Substitutions in a minibinder against a Chromatiaceae tetratricopeptide repeat protein

The target was a tetratricopeptide repeat protein from Chromatiaceae, possibly a single domain of it.

Target sequence: MPPAVAALAKRAEQQRQSGDAGGAAATLERALRIQPQEAYLWNRLARVRLEQGMSESASKLATRSNTLTGDQPALKRNNWEIIATARRQAGDLQGALEAERKAGGG

Starting binder: QPPAPLDSAEDLEDVLFGMFDANDDTEVSVDEISRELREALIHFSERLREPIRRYLEENKGKRVTIAEFVEAVS

Co-folded model of the target and the binder:
Amino acid sequence: MPPAVAALAKRAEQQRQSGDAGGAAATLERALRIQPQEAYLWNRLARVRLEQGMSESASKLATRSNTLTGDQPALKRNNWEIIATARRQAGDLQGALEAERKAGGG
Amino acid sequence: QPPAPLDSAEDLEDVLFGMFDANDDTEVSVDEISRELREALIHFSERLREPIRRYLEENKGKRVTIAEFVEAVS
């Protein structure tokens, strides 16, 4: 990960932890302009959208992250956990249970 | 297609806050800023690169907050 991209990811986490979800999302989107194929950035943006209650967006972004993960089982598991939570927020209990199984079963 | 460059004061500020794990009161040396930005400058627009280089050369040995640095170069 290029130094500027790593710095922006760290800034977004600082913003998320301080309660600035809008800032975190904007910072991650800037990082994605530089490195759009980095699965970690899509995962972090999905987390921010999930915390904003934007369930559909969070699920789409975590799915995008999963298409880029390659051999990164921990990141895939985390993406499935995000998808599961997003599906519960949307009232899709059966879809949430399926996502939870994928998070747990690898 | 190459990614779009970073081109605003806010972009520069956010990069530096991330690099130094800093808050508004944190002072950093200009020499440390120069080191950290060396490889990152290529992602910034031409509009920002020259003022950044000039400031870094003119202020060696000084300490500044990130906000002071960003205001001076943008």

All structures and changes in binding described here were computed, and none was measured.

Mutant 1. D21G removed the side chain of a binder loop aspartate that lay against target K10 and hydrogen-bonded to target Q14. Compared with the starting binder, it was predicted to enhance affinity, and it became the template, the best design so far and the basis for the next mutant. G21 only grazed Q14, and binder M19 lost its contact with target P3. The lost contacts did not explain the gain, although glycine may have let the loop adopt a less strained shape.

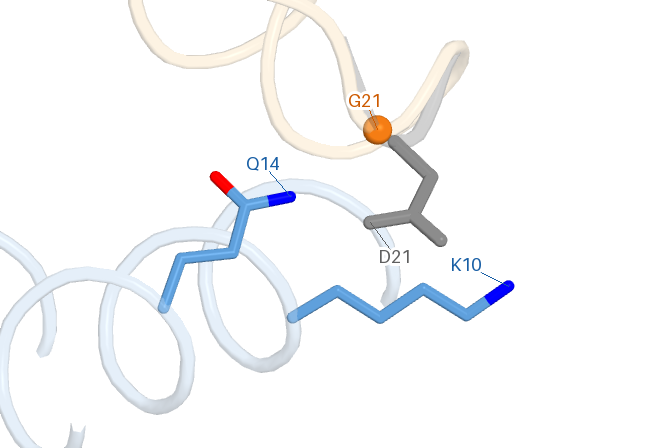
D21G beside target K10 and Q14, with the old side chain in gray, the new one in orange and target residues in blue. Here and below, any dashes link polar atoms that lie close in one sampled model; only those that persist from model to model count as bonds in the text.

Mutant 2. M19I changed a methionine in the binder's first helix that rested on target A7. Binding was expected to be far weaker than the template's, and the substitution was dropped. The mutant could not be placed on the target with confidence. Isoleucine is also hydrophobic, but it branches next to the backbone, and it may have fitted poorly where the slender, flexible methionine had lain.

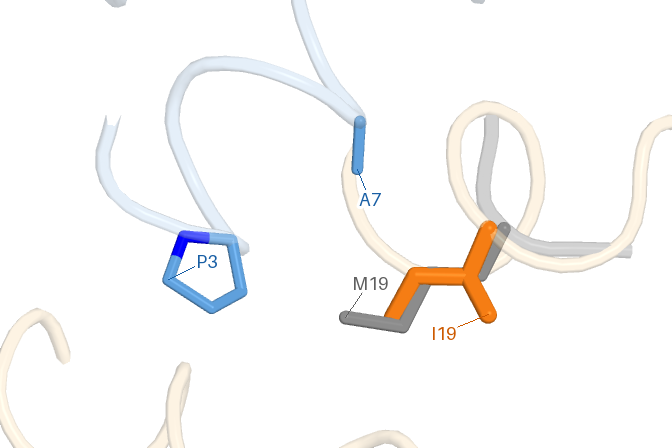
M19I laid onto the template's pose, with target P3 and A7.

Mutant 3. P5A replaced a proline in the binder's N-terminal loop that had no steady contact with the target. With this substitution, predicted affinity climbed, and the mutant became the template. A5 settled against target R33 and I34, and binder D11 added close packing to its salt bridge with target R30. Removing the proline ring probably freed the loop to approach this helix of the target.

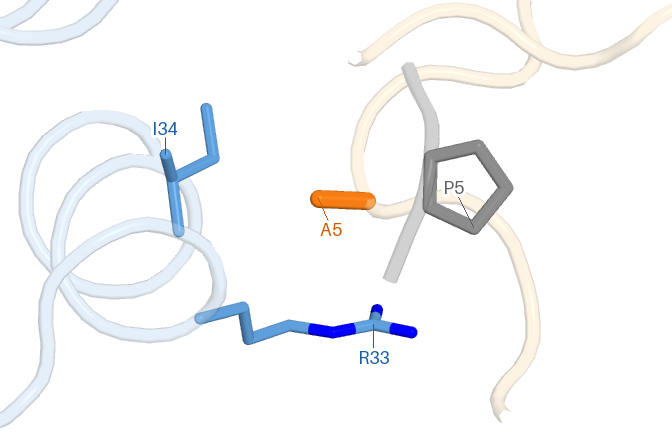
P5A with target R33 and I34.

Mutant 4. D11N removed the charge from the first-helix aspartate that packed against target R30 and formed a salt bridge with it. The modelled complex weakened greatly, so the template kept D11. N11 still lay against R30, but the salt bridge was gone. Since the two side chains are almost the same size, the charge pair was probably valuable in this template.

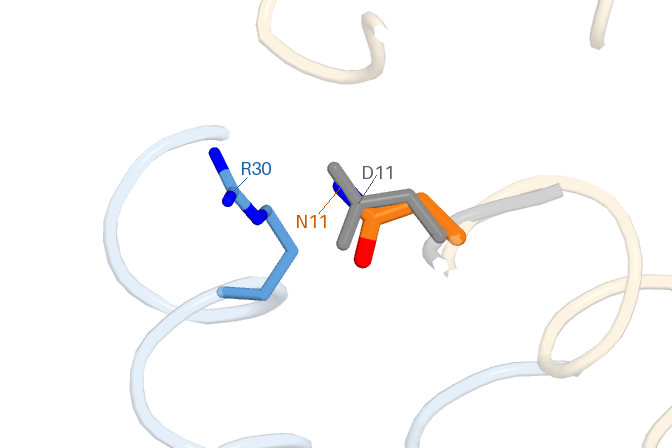
D11N with target R30.

Mutant 5. S74A changed the binder's C-terminal serine, which made no lasting contact with the target. In the model, it probably impaired recognition, and it was not kept. A74 made no steady contact either, so the interface offered no explanation for the decline.

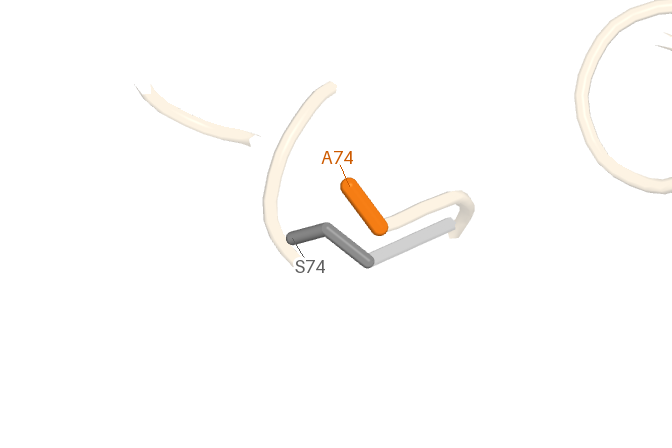
S74A, with no target residue close enough to be drawn.

Mutant 6. H43L replaced a histidine in the binder's second helix that leaned on target I34. Compared with the template, it was predicted to reduce affinity sharply and was discarded. No reliable binding pose emerged. Leucine might seem a natural partner for isoleucine, but the flat shape or polar nitrogens of the histidine ring may have mattered more here than added hydrophobicity.

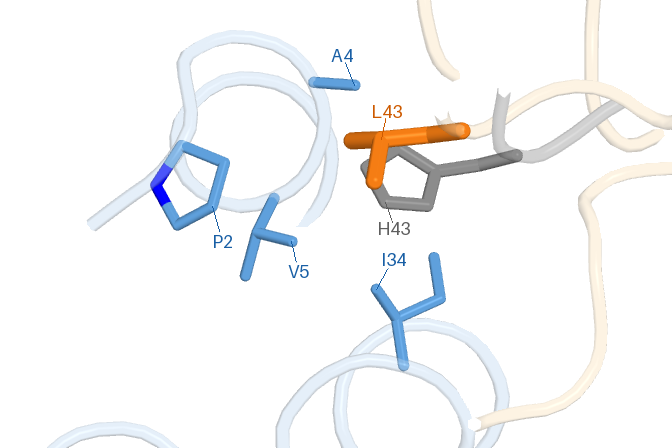
H43L with target P2, A4, V5 and I34.

Mutant 7. F17L changed a first-helix phenylalanine whose side chain lay along target R11 and whose backbone hydrogen-bonded to target Q14. Expected binding was on par with the template's, and F17 stayed. L17 kept both interactions, while binder D14 regained a salt bridge to target R30 that it had made in the starting design. An aromatic ring therefore seemed unnecessary for holding this level of binding, perhaps because leucine could also cover the hydrocarbon part of R11.

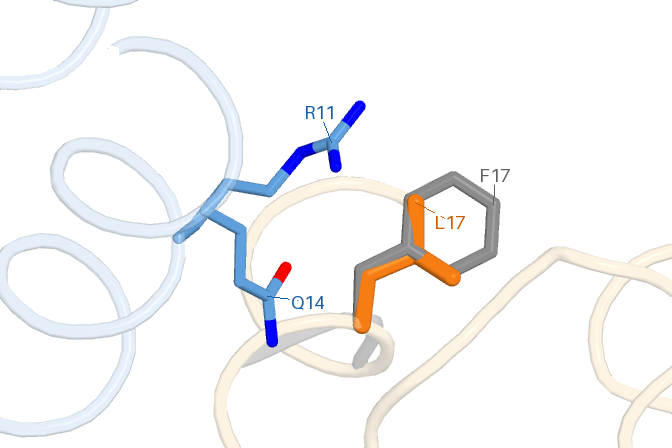
F17L with target R11 and Q14.

Mutant 8. L6F/D11P/A40L altered three contacts. Loop residue L6 had packed against target R30 and I34, D11 had paired with R30, and A40 in the second helix had sat against target A4. Predicted affinity fell steeply, and none of the substitutions was carried forward. The model gave no trustworthy pose. Proline could have distorted the first helix, and either larger side chain could have crowded the interface, but this mutant could not separate the effects.

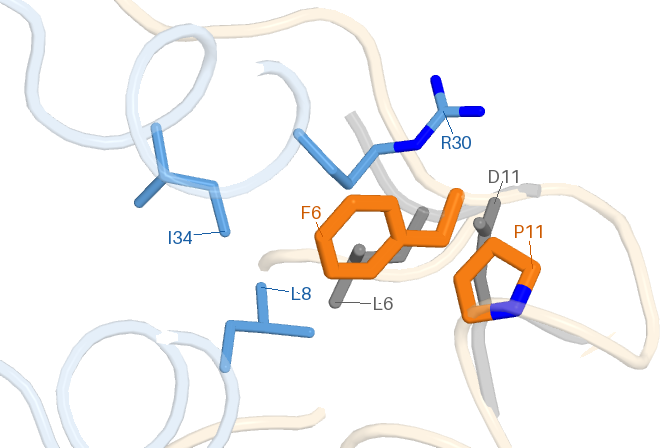
L6F/D11P laid onto the template's pose, with target L8, R30 and I34.

Mutant 9. A40L was then made alone, enlarging the alanine that faced target A4. The predicted complex weakened greatly, and the template was unchanged. The binder took a different pose, with L40 against target R64 and T67. Two facing alanines let helices approach closely, and leucine probably did not fit that gap. This substitution was enough to cause a large loss, though that did not clear the other two in mutant 8.

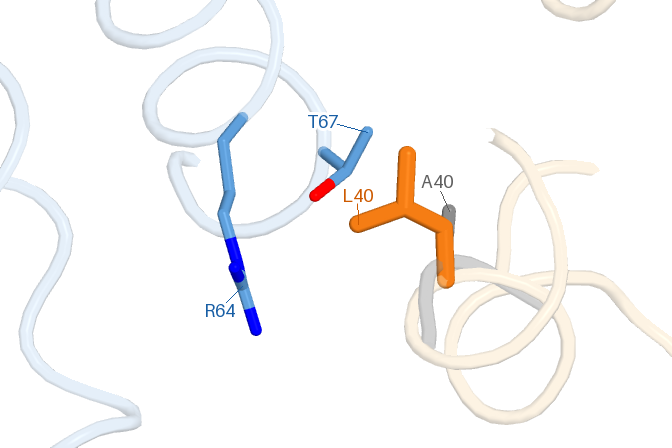
A40L with target R64 and T67, the earlier binder laid onto the new pose.

Mutant 10. L6E put a carboxylate in place of the leucine that packed against target R30 and I34. According to the model, it probably impaired recognition severely, and L6 was retained. The binder's placement became uncertain. Although glutamate could in principle have paired with R30, the position seemed to need a nonpolar side chain to cover I34 and the arginine's hydrocarbon stem.

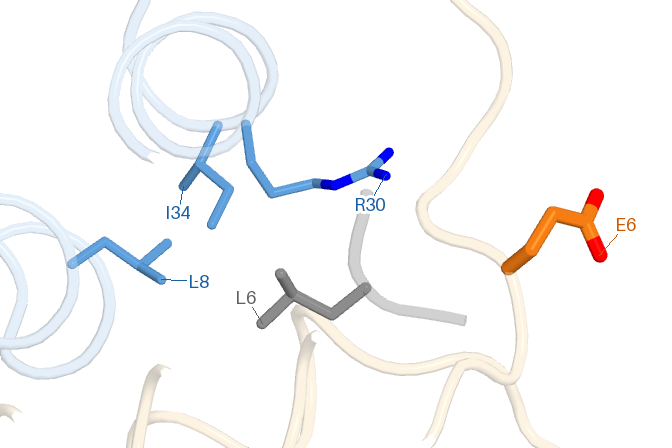
L6E laid onto the template's pose, with target L8, R30 and I34.

Mutant 11. D11E/D14Y/G18Y changed three positions along the first helix. D11 had formed a salt bridge with target R30, D14 had packed and paired with target R11, and G18 had lightly brushed target A7, K10, R11 and Q14. The combination was predicted to reduce affinity greatly relative to the template and was set aside. No dependable pose was found. Losing the D14 charge and forcing a ring into the space over G18 were both plausible causes, but no substitution could be singled out.

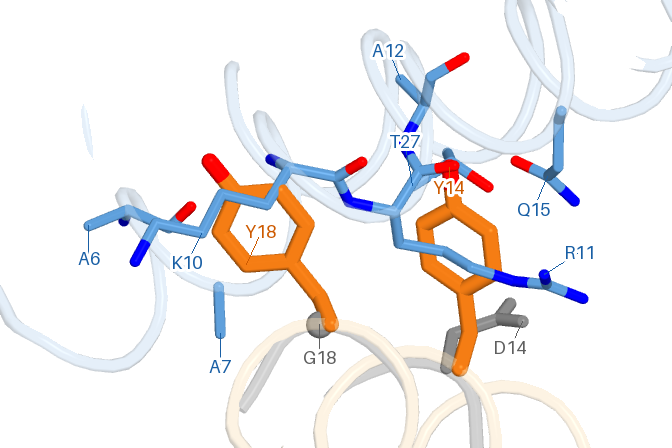
D14Y/G18Y laid onto the template's pose, with target residues including A7, K10, R11 and Q15.

Mutant 12. D11N/E13R/F17Y also changed the first helix. D11 had packed and paired with target R30, E13 had no steady target contact, and F17 had lain along target R11 with its backbone bonded to target Q14. Binding was expected to be far stronger than the template's, and all three substitutions passed into the new template. N11 touched R30 without a salt bridge, R13 made no steady contact, and Y17 kept the interactions of F17. Binder P3 gained a backbone hydrogen bond to target R33. Since D11N alone had been strongly unfavorable, the salt bridge was evidently dispensable in this setting. Tyrosine may have suited R11 better, or R13 may have steadied the binder's acidic helix, but neither was tested alone and the contacts did little to explain so large a gain.

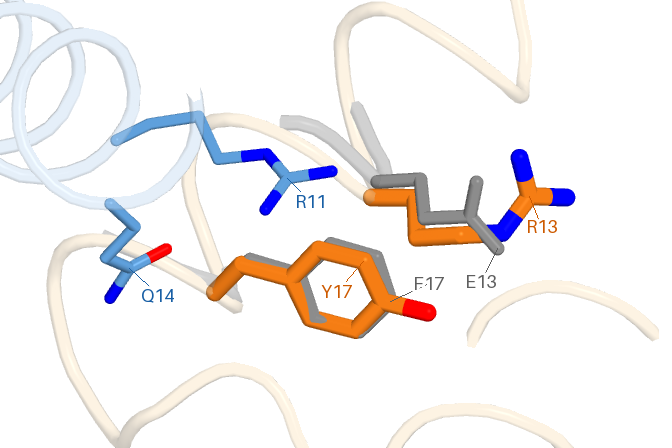
F17Y/E13R with target R11 and Q14.

Mutant 13. A5E/Y17R/E36L touched three parts of the binder. A5 by now packed against target I34 and made a backbone hydrogen bond to target R30. Y17 lay along target R11, and E36 in the second helix just reached target P3. Modelled affinity dropped sharply, and the template stood. E5 added a salt bridge to R30 and contact with target R33, and binder H43 gained contact with target A4. R17 kept the contacts of Y17 but brought its positive charge close to R11, while L36 made no steady contact. Binder P3 lost its bond to R33, and binder E39 lost its packing against target P3. Repulsion at R11 was a plausible contributor, though it was not isolated.

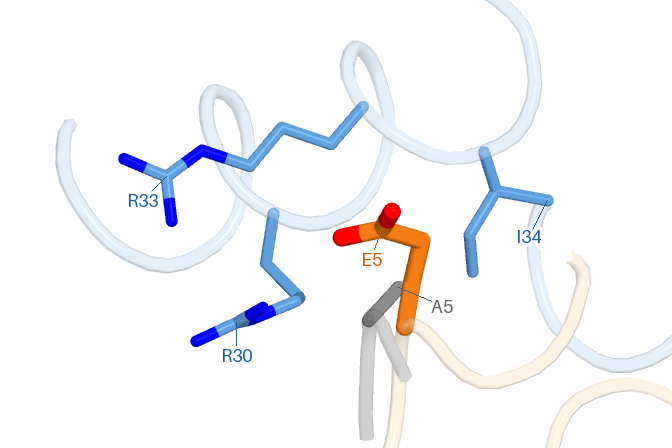
A5E with target R30, R33 and I34.

Mutant 14. L6Y/G18D/A22V replaced the leucine against target R30 and I34, the glycine skimming target A7, K10, R11 and Q14, and a loop alanine at the edge of R11 and Q14. The computed complex weakened greatly, and all three substitutions were dropped. The model settled on no convincing pose. Each added bulk, so crowding was a possible cause. Whatever attraction D18 offered to the nearby basic residues did not rescue the combination.

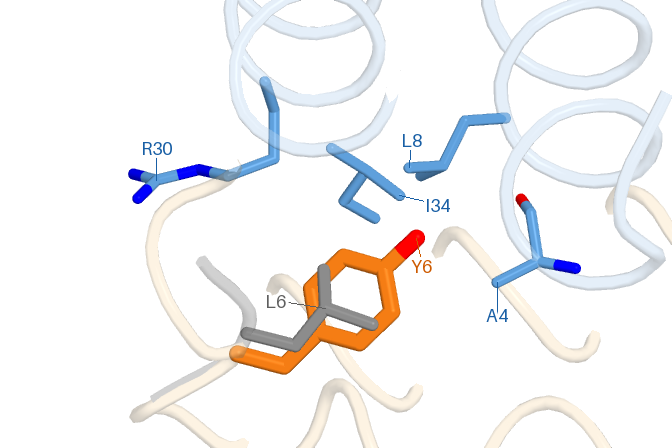
L6Y laid onto the template's pose, with target A4, L8, R30 and I34.

Mutant 15. V15A trimmed the first-helix valine that packed against target L8. In the model, it probably impaired recognition severely, so V15 was kept. No well-defined pose remained. Alanine generally favors helices more than valine does, which suggested that the loss came from removing hydrophobic packing against L8.

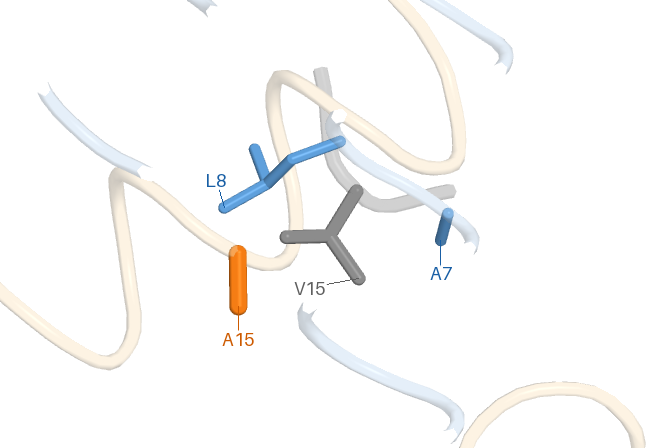
V15A with target A7 and L8.

Mutant 16. Y17W enlarged the ring that lay along target R11, at the position whose backbone bonded to target Q14. Compared with the template, it was predicted to reduce affinity and was not adopted. W17 preserved both interactions, so the contacts did not account for the decline. The larger indole may simply have fitted less comfortably than tyrosine.

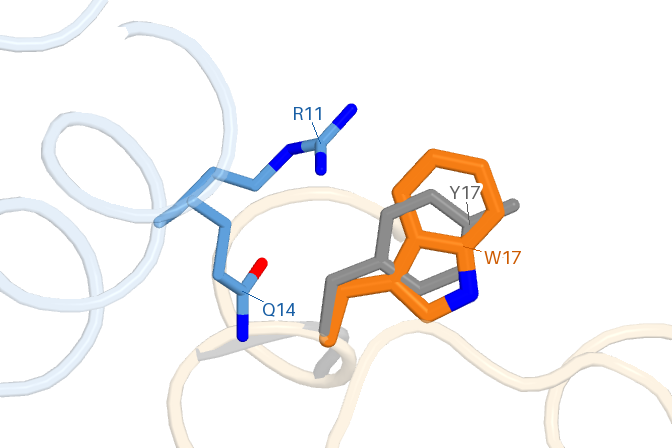
Y17W with target R11 and Q14.

Mutant 17. G18V added a branched side chain where glycine had only lightly touched target A7, K10, R11 and Q14. Binding was expected to be far weaker than the template's, and G18 remained. The mutant had no credible pose. Glycine probably allowed the first helix to lie close to the target, leaving no room for valine. That reading also fitted the multiple mutants carrying tyrosine or aspartate here.

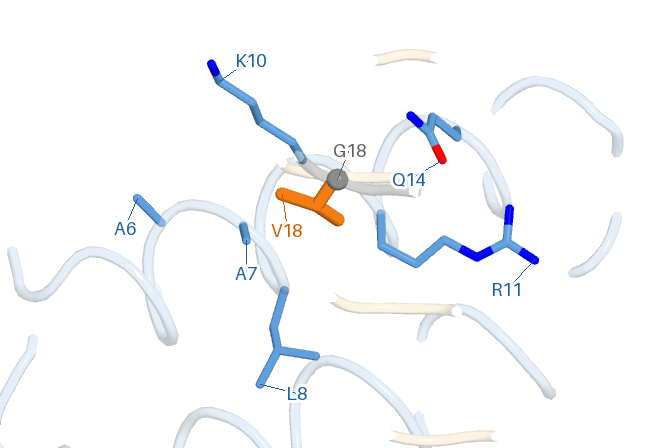
G18V laid onto the template's pose, with target residues including A7, K10, R11 and Q14.

The best design overall was mutant 12, which carried P5A/D11N/E13R/F17Y/D21G. It was predicted to bind far better than the starting design, and its interface was modelled with confidence.

Final binder: QPPAALDSAENLRDVLYGMFGANDDTEVSVDEISRELREALIHFSERLREPIRRYLEENKGKRVTIAEFVEAVS

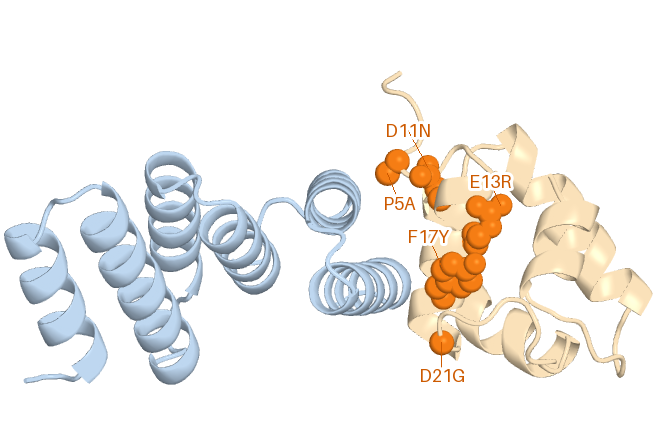
The whole final complex, with the target in pale blue, the binder in pale orange and side chains that differ from the start as orange spheres.

The predictions favored a close fit to the target's helical patch of A4, A7, L8 and I34, bordered by R11 and R30. On the binder, this meant nonpolar L6 against R30 and I34, V15 against L8, unbranched M19 against A7, and the H43 ring against I34. G18 and A40 needed to stay small. Alanine was preferred to proline at position 5, in a loop whose backbone bonded to target R30 and R33, and glycine to aspartate at position 21.

Target R11 was met by a salt bridge from binder D14, which was never tested alone, and by an uncharged side chain at position 17. The best design had tyrosine there, leucine had matched phenylalanine, and tryptophan fell short of tyrosine. At position 11, the predictions favored aspartate opposite target R30 unless asparagine came with E13R/F17Y. They argued against bulk at positions 18 and 40, a shorter side chain at 15, isoleucine at 19, leucine at 43, an acid at 6 and, less certainly, a positive charge beside target R11.